Reshaping a minibinder against dihydroneopterin aldolase

The target, 7,8-dihydroneopterin aldolase from Cyanophyceae: MTSTTPDLDAIEISGIRCYGYTGYFPEEQVLGQWFEVDLTIWMDLSVTGSDDQLENTLNYADVVERVTNLLETSRFKTIEKLNAVVIEAVLAFDPVQKVHSRLVKVSPPIPRFEGSIAIAMTRTKGGPA

The starting 65-residue minibinder: MLSPEERKERIAKLLRSKLELIKEESPPEEIEAEKEKIRAAYRKYYSKYISEEDLEEILDEFDED

Predicted structure:
């Protein structure tokens, strides 16, 4: 009866803070603003735990670099689109199986609003053959 | 739809974020050159929305705090 339900292990990367230019208004794309990304990345970590080899795990430094580059260079109109692109880029790393990304517009340029706006999205890697 | 004052506030918030970036990432000797890039962008993109006096006030705030 007992099948191995994947209790997938996770890598959590918090506090990716980048200055980016995604935004609906032209001045947002000219002046930019601060964004933050927190990632939860689900994958099987059992191989790395067994043999202590770096090449058998996700290189989280490469993930941070890829996400940082996306945040800094993208000029989408919506943070939903930016976050979707972030998720797709992280899902492209082997052996990533599922990603949660919380993308924050830290100080959005909304009059009389001193808070932040976040988009949280989760996607499991589809298994097309 | 934003009023002129609301649009001014939007641009001021973006300018303050840009100045925070400059403070964090620029050597002290480059800060005035970065401010001049902001003035050039002001003349091109958002002079309709804030006055030059308002721009300079925001830039001076950066130097104080």
């Amino acid at each position: 009866m007992t099948s191995t339900t994947p209790d997938l292990d996770a890598i959590e990367i918090s506090g990716i803070r980048c200055y980016g230019y995604t935004g609906y208004f032209p001045e947002e794309q000219v002046l930019g603003q601060w964004f933050e990304v927190d990632l939860t990345i689900w994958m099987d970590l059992s191989v790395t735990g067994s043999d202590d080899q770096l090449e058998n795990t996700l290189n989280y430094a490469d993930v941070v670099e890829r996400v940082t580059n996306l945040l800094e260079t993208s000029r989408f109109k919506t943070i939903e689109k930016l976050n979707a692109v972030v998720i797709e880029a992280v899902l492209a790393f082997d052996p990533v199986q599922k990603v949660h990304s919380r993308l924050v517009k830290v100080s959005p340029p909304i009059p009389r609003f001193e808070g932040s706006i976040a988009i949280a999205m989760t996607r499991t890697k589809g298994g097309p053959a | 739809m934003l009023s002129p004052e609301e649009r001014k506030e939007r641009i001021a918030k973006l300018l303050r974020s840009k100045l925070e970036l400059i403070k964090e990432e620029s050597p002290p000797e480059e800060i005035e050159a970065e401010k001049e890039k902001i003035r050039a962008a002001y003349r091109k993109y958002y002079s309709k929305y804030i006055s030059e006096e308002d721009l300079e006030e925001i830039l001076d705030e950066f130097d104080e705090d």

The target's site included a short helix (Pro26 to Leu31) with the acidic Glu27 and Glu28, strand residues Tyr19, Gln33 and Trp34, and loops carrying Tyr21, Phe25 and Pro109 to Glu114. The binder met it mainly through helix 1, aided by helix 2. All structures and effects on binding came from prediction, not laboratory tests.

Each step changed the parent sequence, meaning the best design so far. Swapped residues belong to the binder, and the residues they touched belong to the target.

Step 1 made the swaps S17F and L21R in helix 1. Ser17 had grazed Tyr19, Gly32, Gln33 and Trp34, while Leu21 rested on Tyr19 and Trp34. Predicted binding was greatly diminished. No reliable complex emerged; perhaps a phenyl ring was too large for position 17.

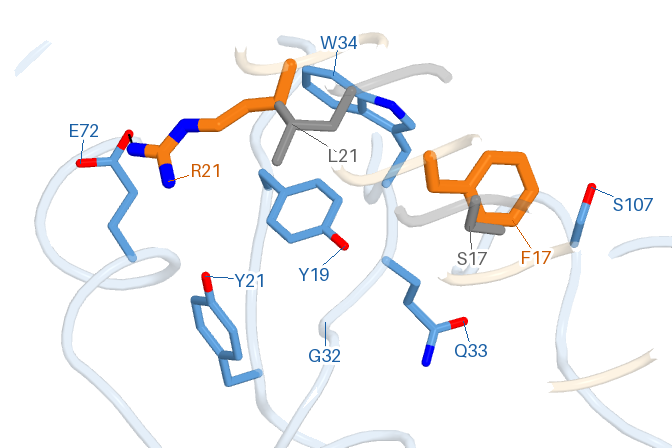
S17F and L21R near target Tyr19 and Trp34, with old side chains gray, new ones orange and target residues blue. Dashes in these pictures mark polar contacts in a single prediction; only those that persist from model to model count as bonds in the text.

Step 2 introduced L14I and L15W. Leu14 had nestled among Glu27, Glu28, Leu31, Gln33 and Pro109, and Leu15 against Leu31. The pair was predicted to weaken binding sharply. The binder could not be placed with confidence, suggesting that this patch was sensitive to branching or bulk.

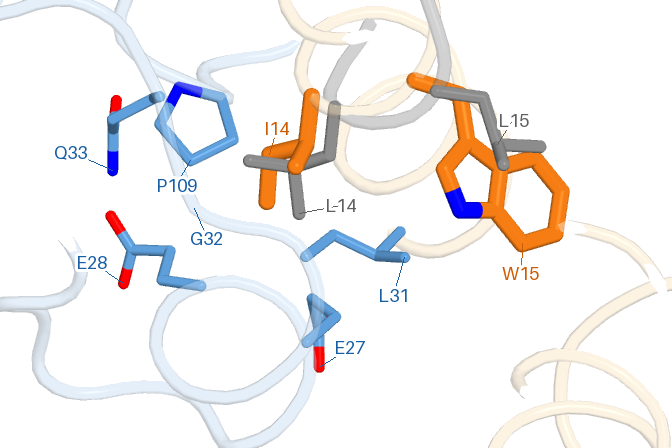
L14I and L15W beside target Glu28, Leu31 and Pro109.

Step 3 combined R10S and E24Q. Arg10 had lain against Phe25 and Pro109 and formed a salt bridge with Glu27; Glu24 had brushed Trp34. Modelled binding improved greatly, and both swaps were carried forward. Ser10 hydrogen-bonded to the Pro109 backbone, and Gln24 settled against Trp34. The binder's Arg7 took over the contacts with Phe25 and Glu27, and its Leu2 also reached Phe25. Removing the long arginine may have allowed this rearrangement, though neither swap was tested alone.

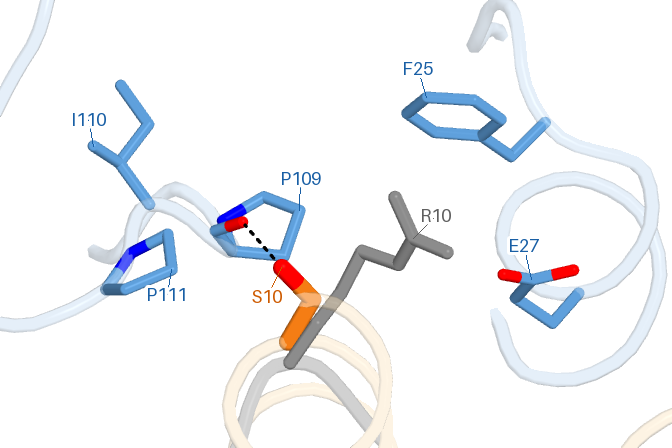
R10S near target Phe25, Glu27 and Pro109.

Step 4 tried S10T and Y45F. Ser10 had bonded to the Pro109 backbone, and Tyr45, in helix 2, had leaned on Pro26 and Val30. Computed binding was lower. Thr10 touched Pro109 and Pro111 without the hydrogen bond, Phe45 kept only Val30, and binder Arg7 left Phe25. These small losses probably added up.

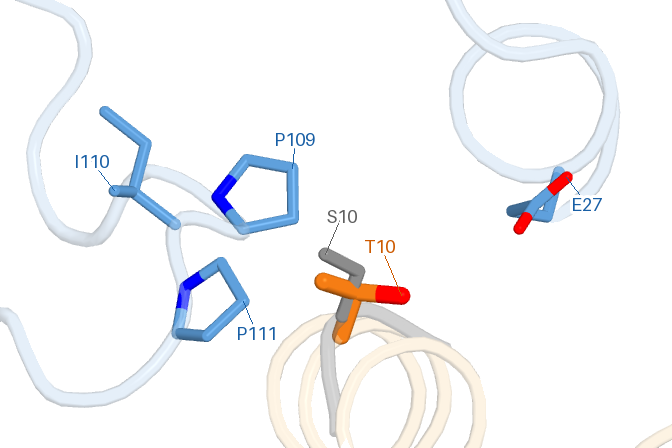
S10T beside target Pro109 and Pro111.

Step 5 brought S10D, L14R and L15F to the residues facing Pro109 and the target's short helix. This sequence was predicted to bind much more loosely. It gave no dependable pose. Burying charge in place of Leu14, or putting an acid near Glu27, could each have been costly.

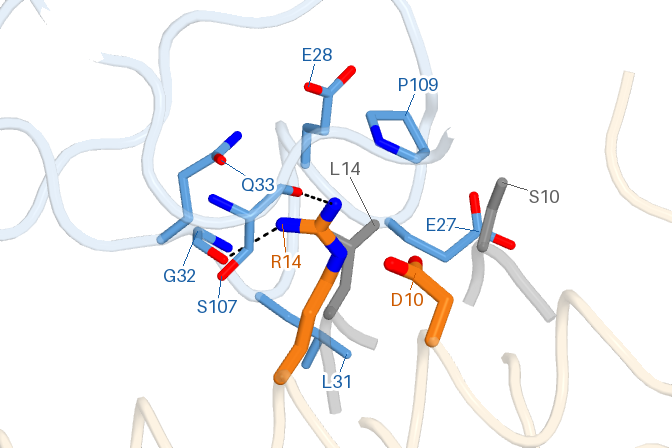
S10D and L14R near target Glu27, Glu28 and Pro109.

Step 6 shortened two side chains with E9D and L15A. Glu9 had touched Pro111 and hydrogen-bonded to the Arg112 backbone, and Leu15 had covered Leu31. Predicted binding was strongly diminished. Asp9 kept the bond but lost Pro111, and Ala15 scarcely reached Leu31, so reduced nonpolar contact was a likely cause.

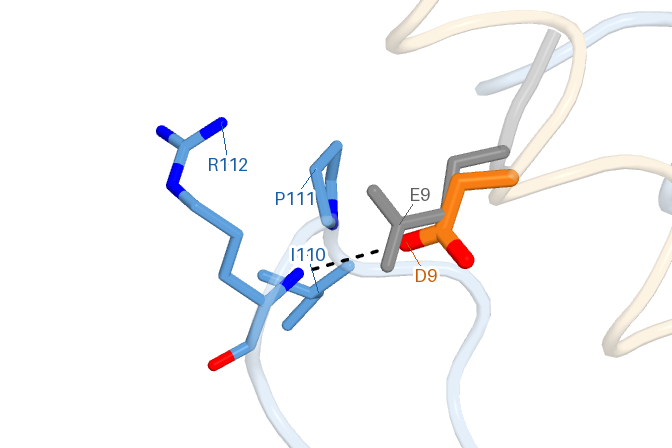
E9D next to target Pro111 and Arg112.

Step 7 made E20R, L21R and Y45N. Glu20 had skimmed Trp34, Leu21 had rested on Tyr19 and Trp34, and Tyr45 on Pro26 and Val30. The set was predicted to weaken binding. Arg20 found no lasting partner, and Asn45 lost Pro26. Arg21 kept leucine's contacts and added a hydrogen bond to the target's Tyr21, which made S17F the likelier problem in step 1.

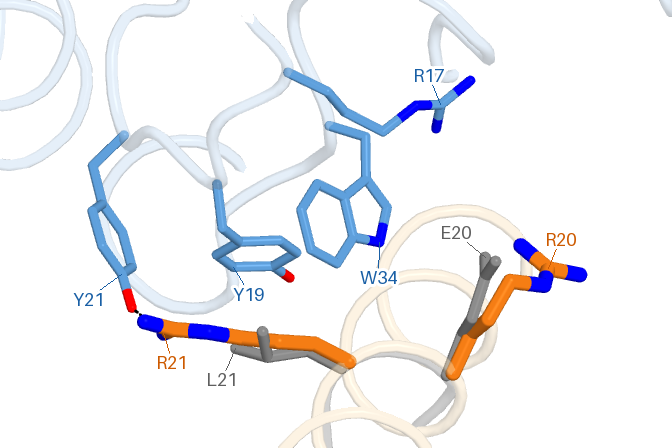
E20R and L21R by target Tyr19, Tyr21 and Trp34.

Step 8 paired K13E with L14Y. Beside the well-surrounded Leu14, Lys13 had lain along Pro109, bonded to the backbones of Ile110 and Phe113, and formed a salt bridge with Glu114. Modelled binding worsened sharply. No convincing complex formed. Glutamate cannot donate lysine's hydrogen bonds and would repel Glu114, while tyrosine may have crowded position 14.

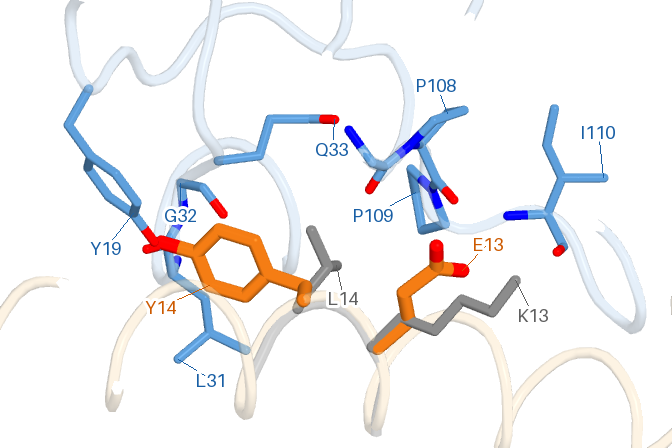
K13E and L14Y, overlaid on the parent's pose, near target Leu31, Pro109 and Ile110.

Step 9 combined E9D, S17W and K18M. Glu9 had met Pro111 and Arg112, Ser17 had grazed Tyr19 and Gly32, and Lys18 had contacted Tyr19 and hydrogen-bonded to the target's Tyr21. Computed binding was far lower. The pose was uncertain, as with the earlier large ring at position 17, though losing lysine's amine may also have mattered.

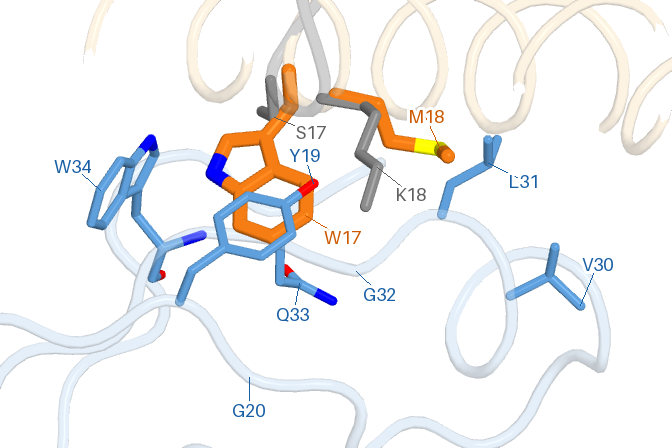
S17W and K18M, overlaid on the parent's pose, near target Tyr19, Gly32 and Trp34.

Step 10 tested K13Y and Y45M, replacing the lysine that held the Pro109 to Glu114 loop and the tyrosine on Pro26 and Val30. The sequence was expected to bind far more loosely. Tyr13 made no stable contact, Met45 kept only Val30, and binder Glu9 lost its bond to Arg112. The loop had apparently lost its anchor.

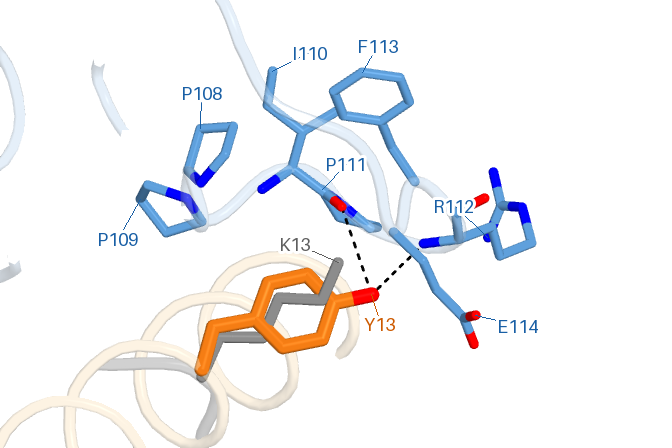
K13Y facing the target loop from Pro108 to Glu114.

Step 11 made R7K, I11T and E20H. Arg7 had engaged Phe25 and Glu27, Ile11 had pressed on Glu27, and Glu20 had skimmed Trp34. Predicted binding was greatly diminished. Lys7 kept the salt bridge, but neither it nor binder Leu2 held Phe25, and Thr11 made only glancing contact. His20 gained a hydrogen bond to Trp34, which seemingly could not offset the lost packing.

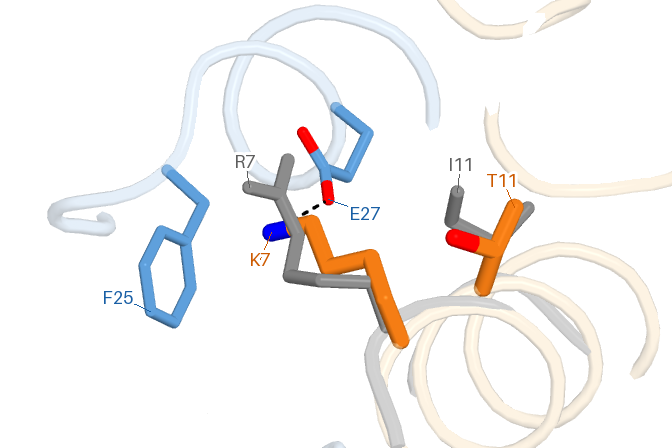
R7K and I11T near target Phe25 and Glu27.

Step 12 introduced S10F and L21Y, where Ser10 had bonded to Pro109 and Leu21 had rested on Tyr19 and Trp34. The pair was predicted to strengthen binding and became the parent sequence. Phe10 gave up the hydrogen bond but spread across Phe25, Glu27, Glu28 and Pro109, while the binder's new Tyr21 kept leucine's partners. Broader aromatic packing plausibly helped, at either position or both.

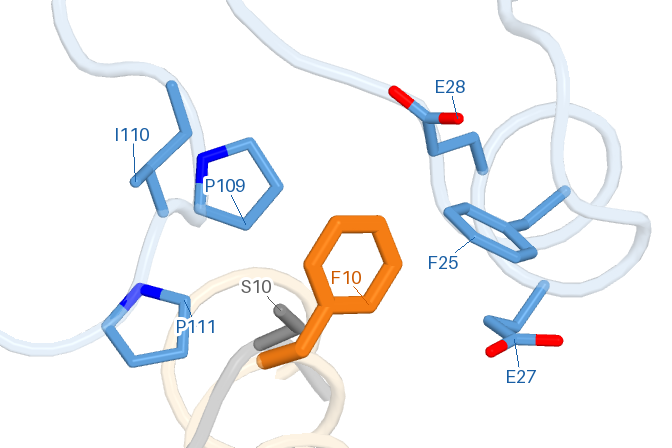
S10F among target Phe25, Glu27, Glu28 and Pro109.

Step 13 combined S17T, L59I and D65Q. Ser17 had grazed Tyr19 and Gly32; Leu59 in helix 3 and the terminal Asp65 had no steady partners. Modelled binding improved, and all three were kept. Thr17 still touched the target only lightly, the other two stayed clear, and binder Lys18 lost a backbone hydrogen bond to Tyr19. The contacts did not explain the gain.

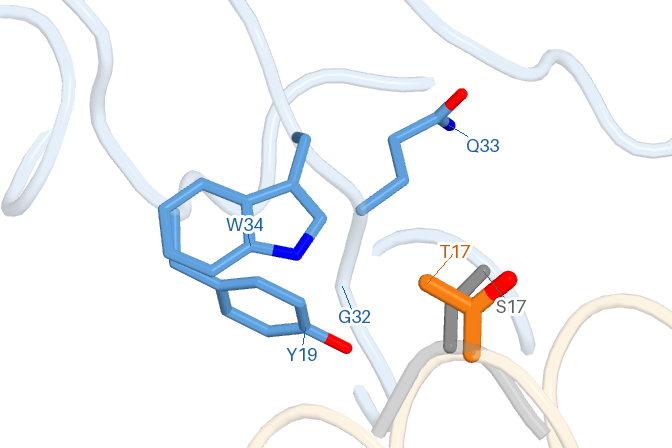
S17T near target Tyr19, Gln33 and Trp34.

Step 14 tried R7N and Y46V. Arg7 had held Phe25 and Glu27, and Tyr46, in helix 2, had covered Leu31. Computed binding was much lower. Asn7 lost touch with the target, Val46 met Glu27 instead, and neighboring binder residues slipped off Phe25, Pro26 and Leu31. Both replacements were probably too short for their old roles.

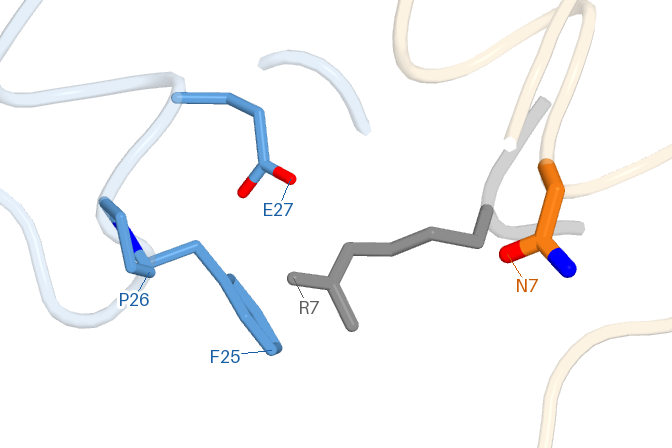
R7N by target Phe25, Pro26 and Glu27.

Step 15 made E9D and F10K. Glu9 had met Pro111 and Arg112, and Phe10 had spanned Phe25, Glu27, Glu28 and Pro109. This sequence was predicted to bind more loosely. Lys10 gained a salt bridge with Glu28 and a bond to the Pro109 backbone, but Asp9 disengaged, and binder Lys13 lost Ile110 and Glu114. The weakened hold on that loop likely outweighed the new polar contacts.

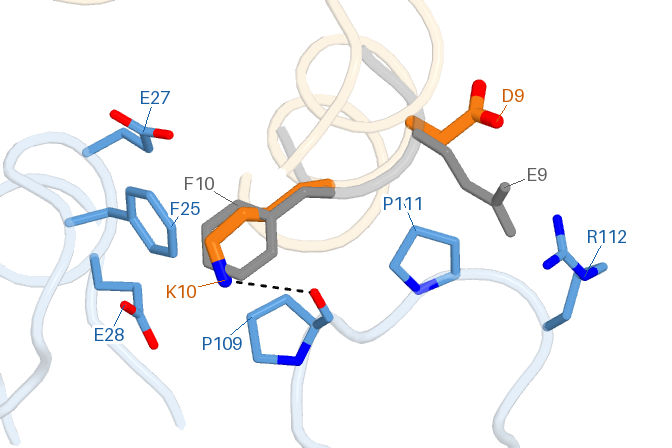
E9D and F10K near target Glu28, Pro109 and Arg112.

Step 16 brought K13E, L14E and Y21F. Lys13 had gripped the Pro109 loop, Leu14 had sat against the short helix, and binder Tyr21 had lain on Tyr19 and Trp34. Predicted binding was severely diminished. Glu13 let go of the loop and Glu14 landed near Glu28, while Phe21 kept its partners. Adding acids to an acidic surface was the probable cause.

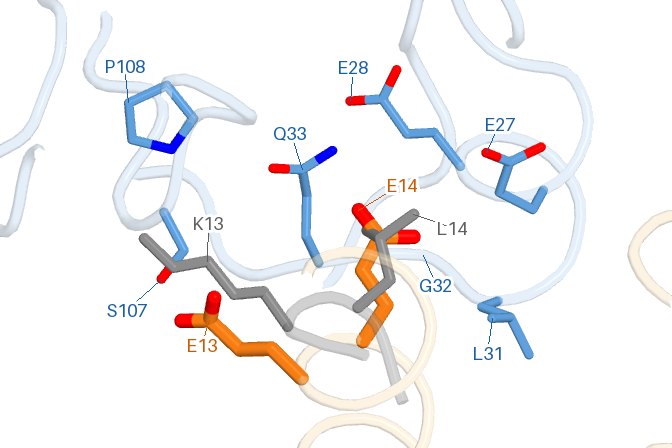
K13E and L14E near target Glu27, Glu28 and Leu31.

The best design came from step 13 and carried R10F, S17T, L21Y, E24Q, L59I and D65Q. It had a confidently modelled interface and was predicted to bind far better than the start.

Its sequence: MLSPEERKEFIAKLLRTKLEYIKQESPPEEIEAEKEKIRAAYRKYYSKYISEEDLEEIIDEFDEQ

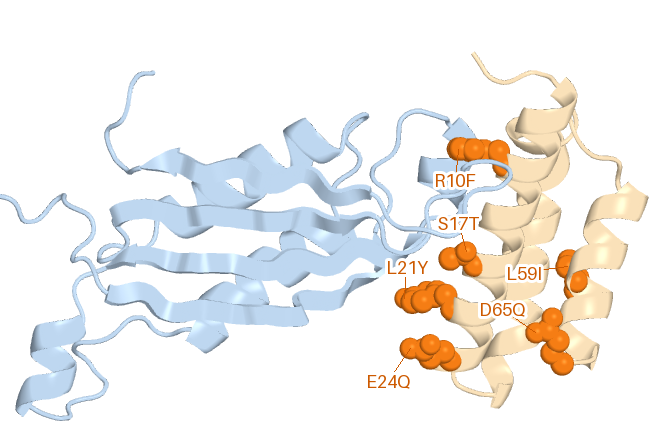
The final complex, with the target pale blue, the binder pale orange and the changed side chains as orange spheres.

For this target, the predictions favored a helix that combined long charged side chains with close packing. Binder Lys13 anchored the loop ending at target Glu114, supported by Glu6 and Glu9, and binder Arg7 served both Phe25 and Glu27 on the target. Binder Phe10, Ile11, Leu14 and Leu15, with Tyr45 and Tyr46, covered the target's short helix. Binder Lys18 and Tyr21 met the target's aromatic patch around Tyr19, beside a small residue at position 17.

The predictions disfavored acids at binder positions 13 and 14, large rings at 17, shorter side chains at 7 and 9, and replacing either central leucine. Because swaps always came in groups, these preferences remain inferences.